Substitutions in an antibody Fv modelled against a DUF2312 protein

The starting design is an antibody Fv that sits against the helices of a DUF2312 domain-containing protein from Hyphomicrobiales. All structures and binding effects described here are computed estimates that still await experimental testing.

Target sequence: MDKTTLLTLFTEARRRAEAGDLDIMAQYEIIRELEKQGLPSEKARAILARLIEAQDIDLAEMERLLDVMDQG

Starting design: VH: EVQLQESGPSLVKPSQTLSLTCSVTGVSITGHINNWIRKFPGNKFEYMGYIVLGRSTNYNPSLKSRISFTRDTSKNQFYLKLNSVTTEDTATYYCAIGPLTIWGAGTTVTVSS VL: DVVMTQSPVSLPVSLGDQASISCRSSQSLLDSDGDNYLHWFLQKPGQSPKLLIYKASIRLSGVPDRFSGSGSGTDFTFKISRVEAEDLGVYFCFQTVQRYYTFGGGTKLEIK

Numbering is sequential along each chain; binder residues are marked VH or VL, and unmarked residues belong to the target. CDR-H1 and CDR-H3 gather around D21, L22 and M25, CDR-H2 lies along the helix from L59 to L66, and VL meets R14, R15 and E18. Each variant is compared with the reference, the best design up to that point.

The VH V52W variant, compared with the reference, is predicted to bind worse. In CDR-H2, the valine packs against L59 and E63. Tryptophan keeps L59 and reaches A17, E18 and M62, but leaves E63, while VH Y50 loses M62 and VL R99 loses its salt bridge to D70. The large ring probably disturbs its neighbours.

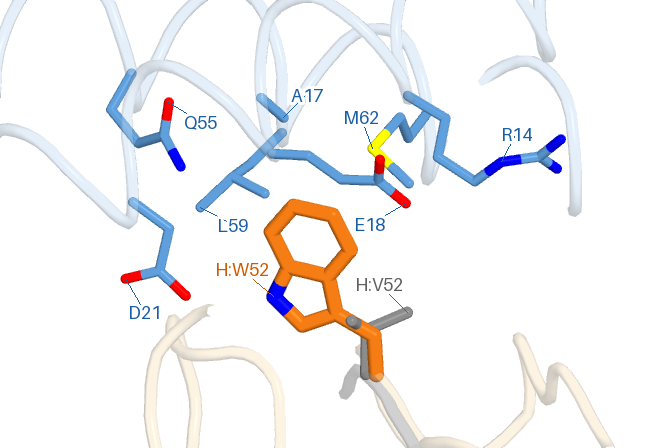
VH V52W near A17, E18, L59 and M62, with the old binder laid onto the new pose, the old side chain gray, the new one orange and target residues blue. Each close-up shows one of several predicted models, with close polar atoms joined by dashes; a bond that most other predictions lack is treated as absent in the text.

Following VH G98M and VH P99F together, the binder is expected to hold the target about as tightly as the reference. In CDR-H3, methionine reaches M25 and Y28, where glycine only grazes D21, and phenylalanine retains the proline's contacts with E18 and L22. Losses elsewhere, including the backbone hydrogen bond from VH G31 to Q55, may offset the added packing.

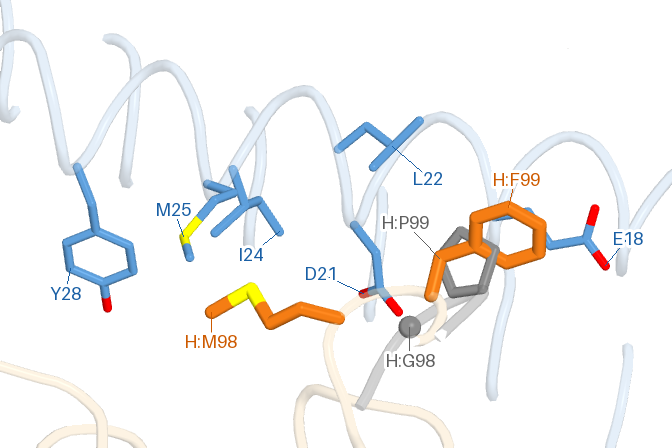
VH G98M and VH P99F with E18, D21, L22, M25 and Y28.

Introduced into the reference, VH H32F produces a predicted gain in binding. This CDR-H1 position rests on D21, I24 and M25 with either ring, although only histidine hydrogen-bonds to D21. A nonpolar ring plausibly suits I24 and M25 well enough to outweigh that bond. The variant becomes the reference.

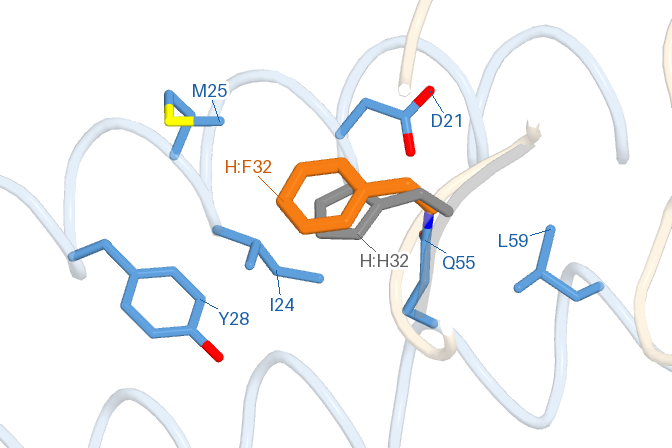
VH H32F with D21, I24 and M25.

When VL Y54V is introduced, modelled binding holds roughly steady. The framework tyrosine leans on L22, which the shorter valine scarcely reaches, so this contact appears to contribute little. The reference is unchanged.

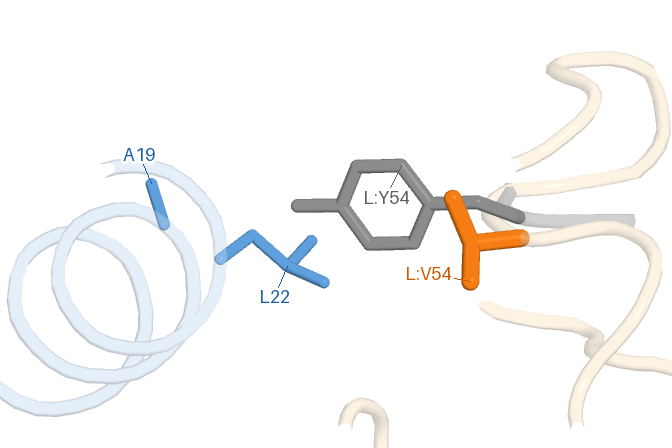
VL Y54V with A19 and L22.

The VH Y50R variant is judged a weaker binder in the model. The CDR-H2 tyrosine packs against M62, whereas arginine gives up that contact and brings a positive charge close to R14. Lost packing and charge repulsion are both likely causes.

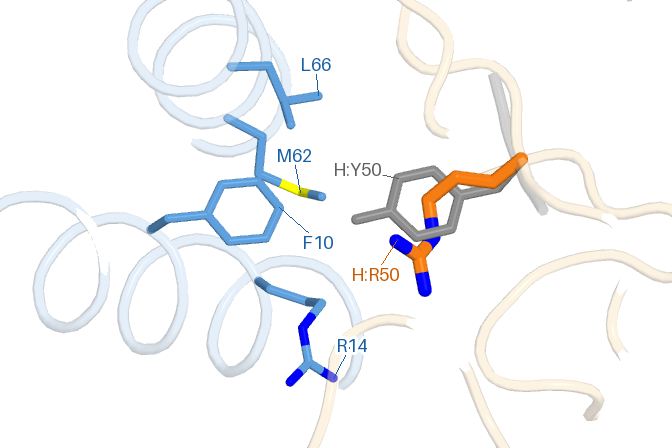
VH Y50R with F10, R14, M62 and L66.

Following VH G98H, the binder is predicted to bind far less tightly. Where glycine hardly meets the target, histidine packs against E18, D21 and L22 and hydrogen-bonds to D21 and the E18 backbone. These contacts look favourable and do not explain the loss. A rigid ring may strain the loop in a way that the flexible methionine, in its paired variant, does not.

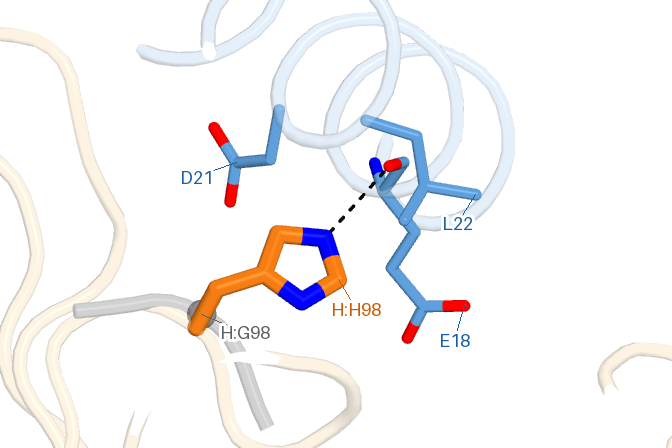
VH G98H with E18, D21 and L22.

VH L100V produces a loss in computed binding. The CDR-H3 leucine spans E18 and L22, but valine reaches only L22, suggesting that the longer side chain is needed to fill this space.

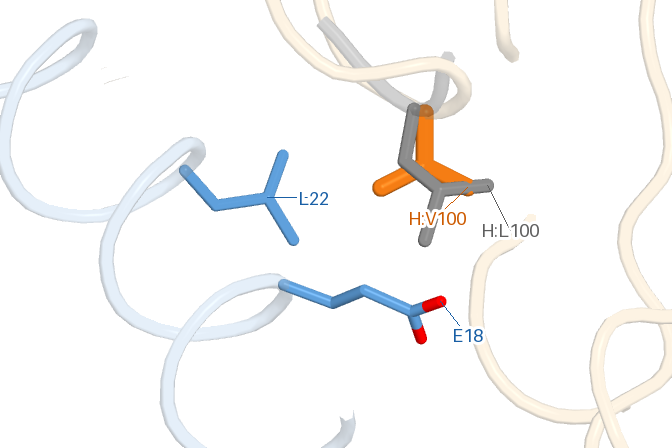
VH L100V with E18 and L22.

With VH V52I, predicted binding stays about level. Isoleucine covers L59, M62 and E63, just as valine does in the current reference. The site seems to accept one extra carbon, though not the bulk of tryptophan. Valine is retained.

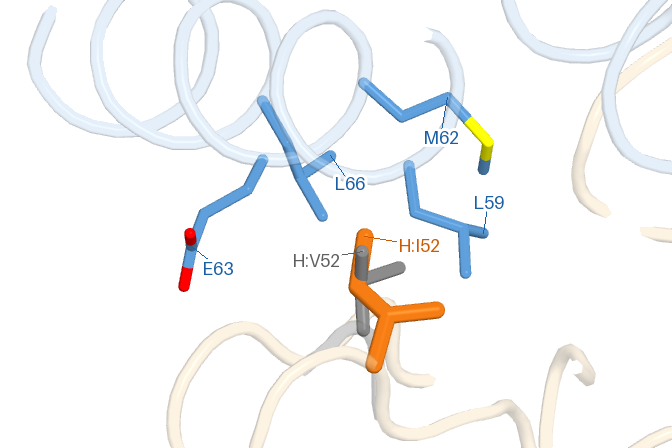
VH V52I with L59, M62, E63 and L66.

The variant combining VH G31H and VH N58D is predicted to bind better than the reference. In CDR-H1, histidine preserves the glycine's backbone hydrogen bond to Q55 while adding packing against I52 and a hydrogen bond to D56. In CDR-H2, aspartate lies against L66 as asparagine does. The histidine's new contacts offer a plausible explanation, but neither substitution is tested alone. Both are carried forward.

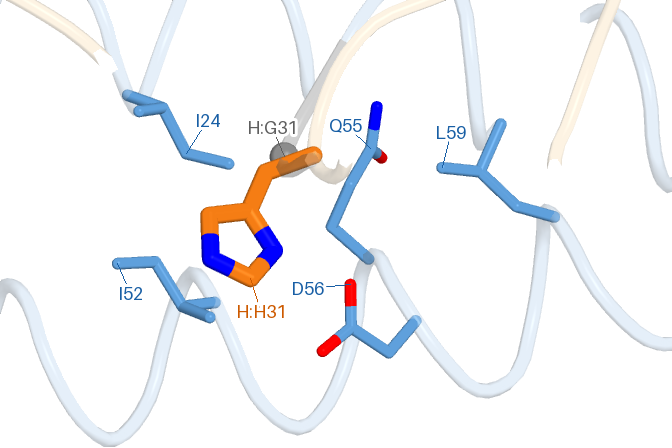
VH G31H with I52, Q55 and D56.

Following VH F32Y, the binder is expected to hold the target less tightly. Tyrosine meets the same D21, I24 and M25, but VH I33 loses A17 and VH L100 loses L22. The added hydroxyl may be hard to accommodate here. Since histidine also fares worse than phenylalanine, the site appears to prefer a wholly nonpolar ring.

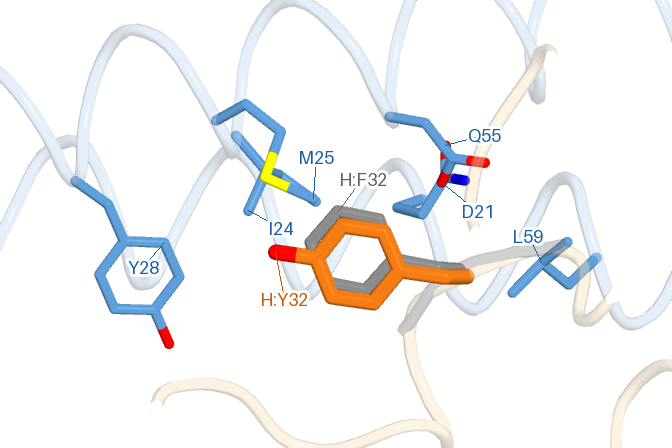
VH F32Y with D21, I24 and M25.

Introduced into the reference, VH T57S yields essentially no change in predicted binding. Both side chains only brush L66 from CDR-H2, and serine also grazes D70, so the threonine's methyl group probably matters little. The substitution is not kept.

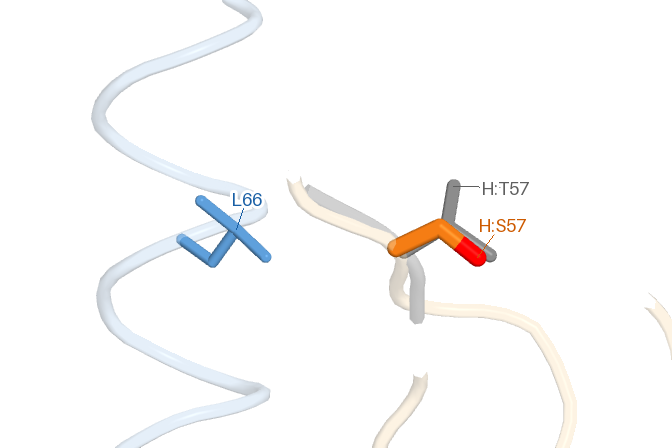
VH T57S beside L66.

When VH L53D is introduced, computed binding remains about the same. The CDR-H2 leucine covers L59, A60 and E63; aspartate keeps only E63, placing like charges together. Such tolerance is surprising, although a hydrogen bond regained between VH S56 and D67 may compensate. Leucine stays.

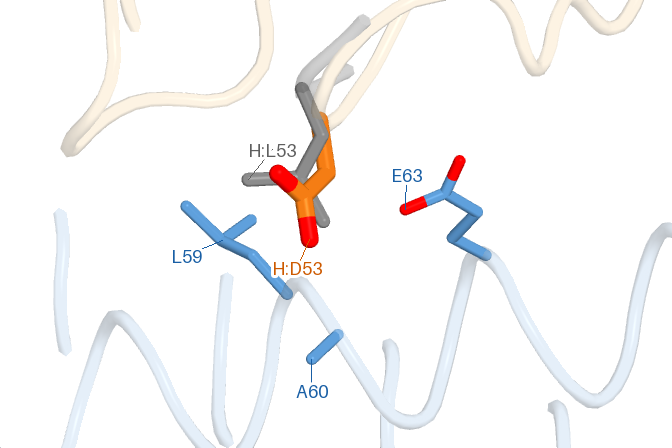
VH L53D with L59, A60 and E63.

The VL V97G variant is judged roughly equivalent to the reference in predicted binding. This CDR-L3 position hydrogen-bonds to R15 through its backbone, which glycine does too. The side chain thus seems dispensable, although the reference keeps it.

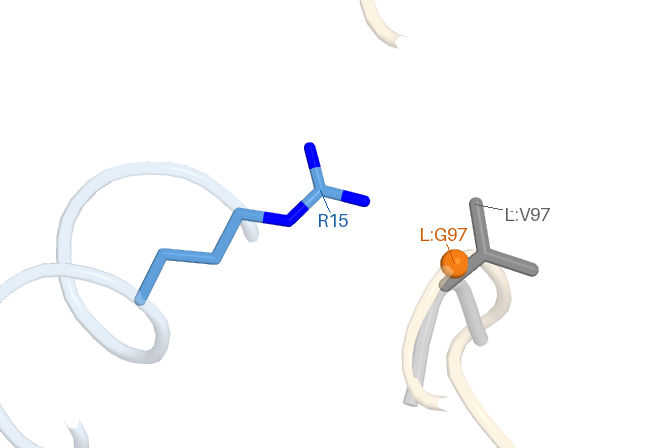
VL V97G beside R15.

Following VH H31N and VL Y54Q together, the binder is predicted to bind less tightly. Asparagine reproduces the histidine's contacts with I52, Q55 and D56, while glutamine largely withdraws from L22. Nearby, VH L100 loses L22 and VH T101 loses D21, although VH P99 picks up both. Valine is tolerated at VL position 54, but glutamine may behave differently, so the loss cannot be assigned to either substitution.

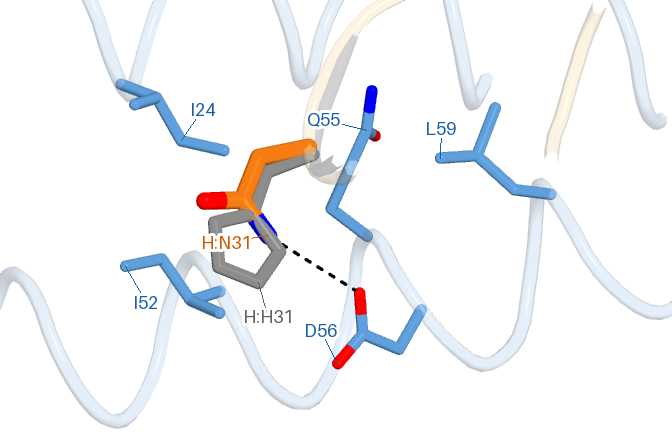
VH H31N with I52, Q55 and D56.

Introduced together, VH G98Y and VL D31Q produce a large loss in modelled binding. Tyrosine presses against D21, and VH I33 loses its backbone hydrogen bond to that residue. In CDR-L1, glutamine replaces the aspartate's salt bridge to R15 with a neutral hydrogen bond and packing. Either could be costly, though the result echoes that of histidine at VH position 98.

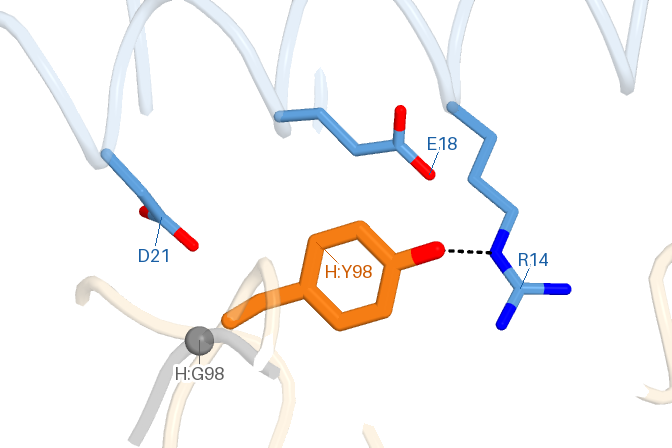
VH G98Y with R14, E18 and D21.

When VH S56G is introduced, predicted binding improves. The CDR-H2 serine packs against E63 and hydrogen-bonds to it. With glycine, the backbones of both VH G56 and VH R55 bond to E63, and VH V52 regains contact with L59 and M62. Removing the side chain probably lets the loop settle more snugly against the helix. This variant becomes the reference.

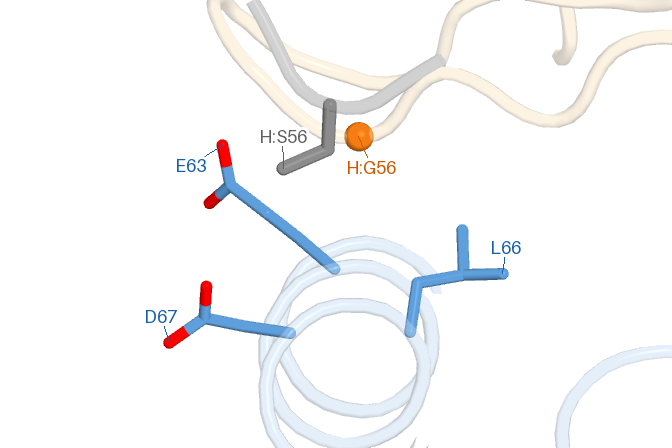
VH S56G with E63, L66 and D67.

The VH T101L variant is judged about equal to the reference in computed binding. The CDR-H3 threonine touches D21 and L22, whereas leucine shifts to L22 and M25. Because VH I97 loses M25 and VH L100 loses L22, packing seems to be redistributed without net benefit. Threonine is retained.

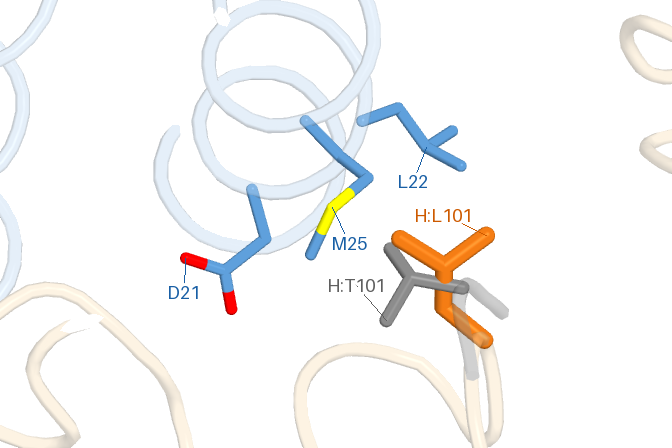
VH T101L with D21, L22 and M25.

Following VH G26L, the binder is expected to bind about as tightly as the reference. Glycine and leucine alike make only glancing contact with Y28 from CDR-H1, suggesting that this position is too peripheral for the added side chain to help. It is not adopted.

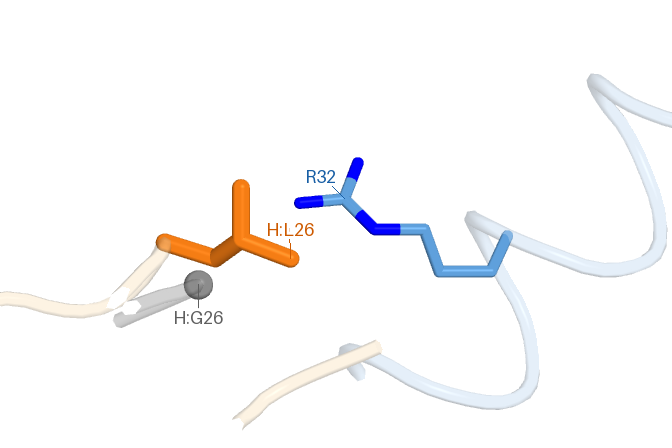
VH G26L near R32.

The best design overall carries VH G31H, VH H32F, VH S56G and VH N58D. It is predicted to bind far better than the starting design, and its interface is modelled with confidence.

Final design: VH: EVQLQESGPSLVKPSQTLSLTCSVTGVSITHFINNWIRKFPGNKFEYMGYIVLGRGTDYNPSLKSRISFTRDTSKNQFYLKLNSVTTEDTATYYCAIGPLTIWGAGTTVTVSS VL: DVVMTQSPVSLPVSLGDQASISCRSSQSLLDSDGDNYLHWFLQKPGQSPKLLIYKASIRLSGVPDRFSGSGSGTDFTFKISRVEAEDLGVYFCFQTVQRYYTFGGGTKLEIK

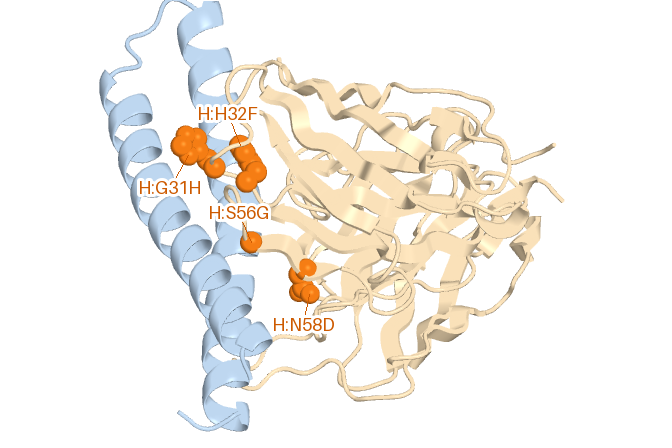
The whole final complex, with the target pale blue, the binder pale orange and side chains that differ from the start as orange spheres.

Against this target, the predictions favour nonpolar side chains of well-matched size: phenylalanine at VH 32 against I24 and M25, leucine at VH 100 against L22, and valine or isoleucine at VH 52 with tyrosine at VH 50 against the surface around M62. They favour glycine at VH 56, where the loop backbone bonds to E63, and histidine at VH 31, reaching I52 and D56, as a pair with aspartate at VH 58. The best design also retains the backbone bond from VH I33 to D21, the salt bridge from VL D31 to R15, and CDR-L3 backbone bonds to R14 and R15, though their separate contributions are untested.

The predictions argue against rings at VH 98, tryptophan at VH 52, a polar ring at VH 32, a shorter side chain at VH 100, and arginine at VH 50, close to R14. Here, additional contacts appear useful only when the surrounding loops can accommodate them.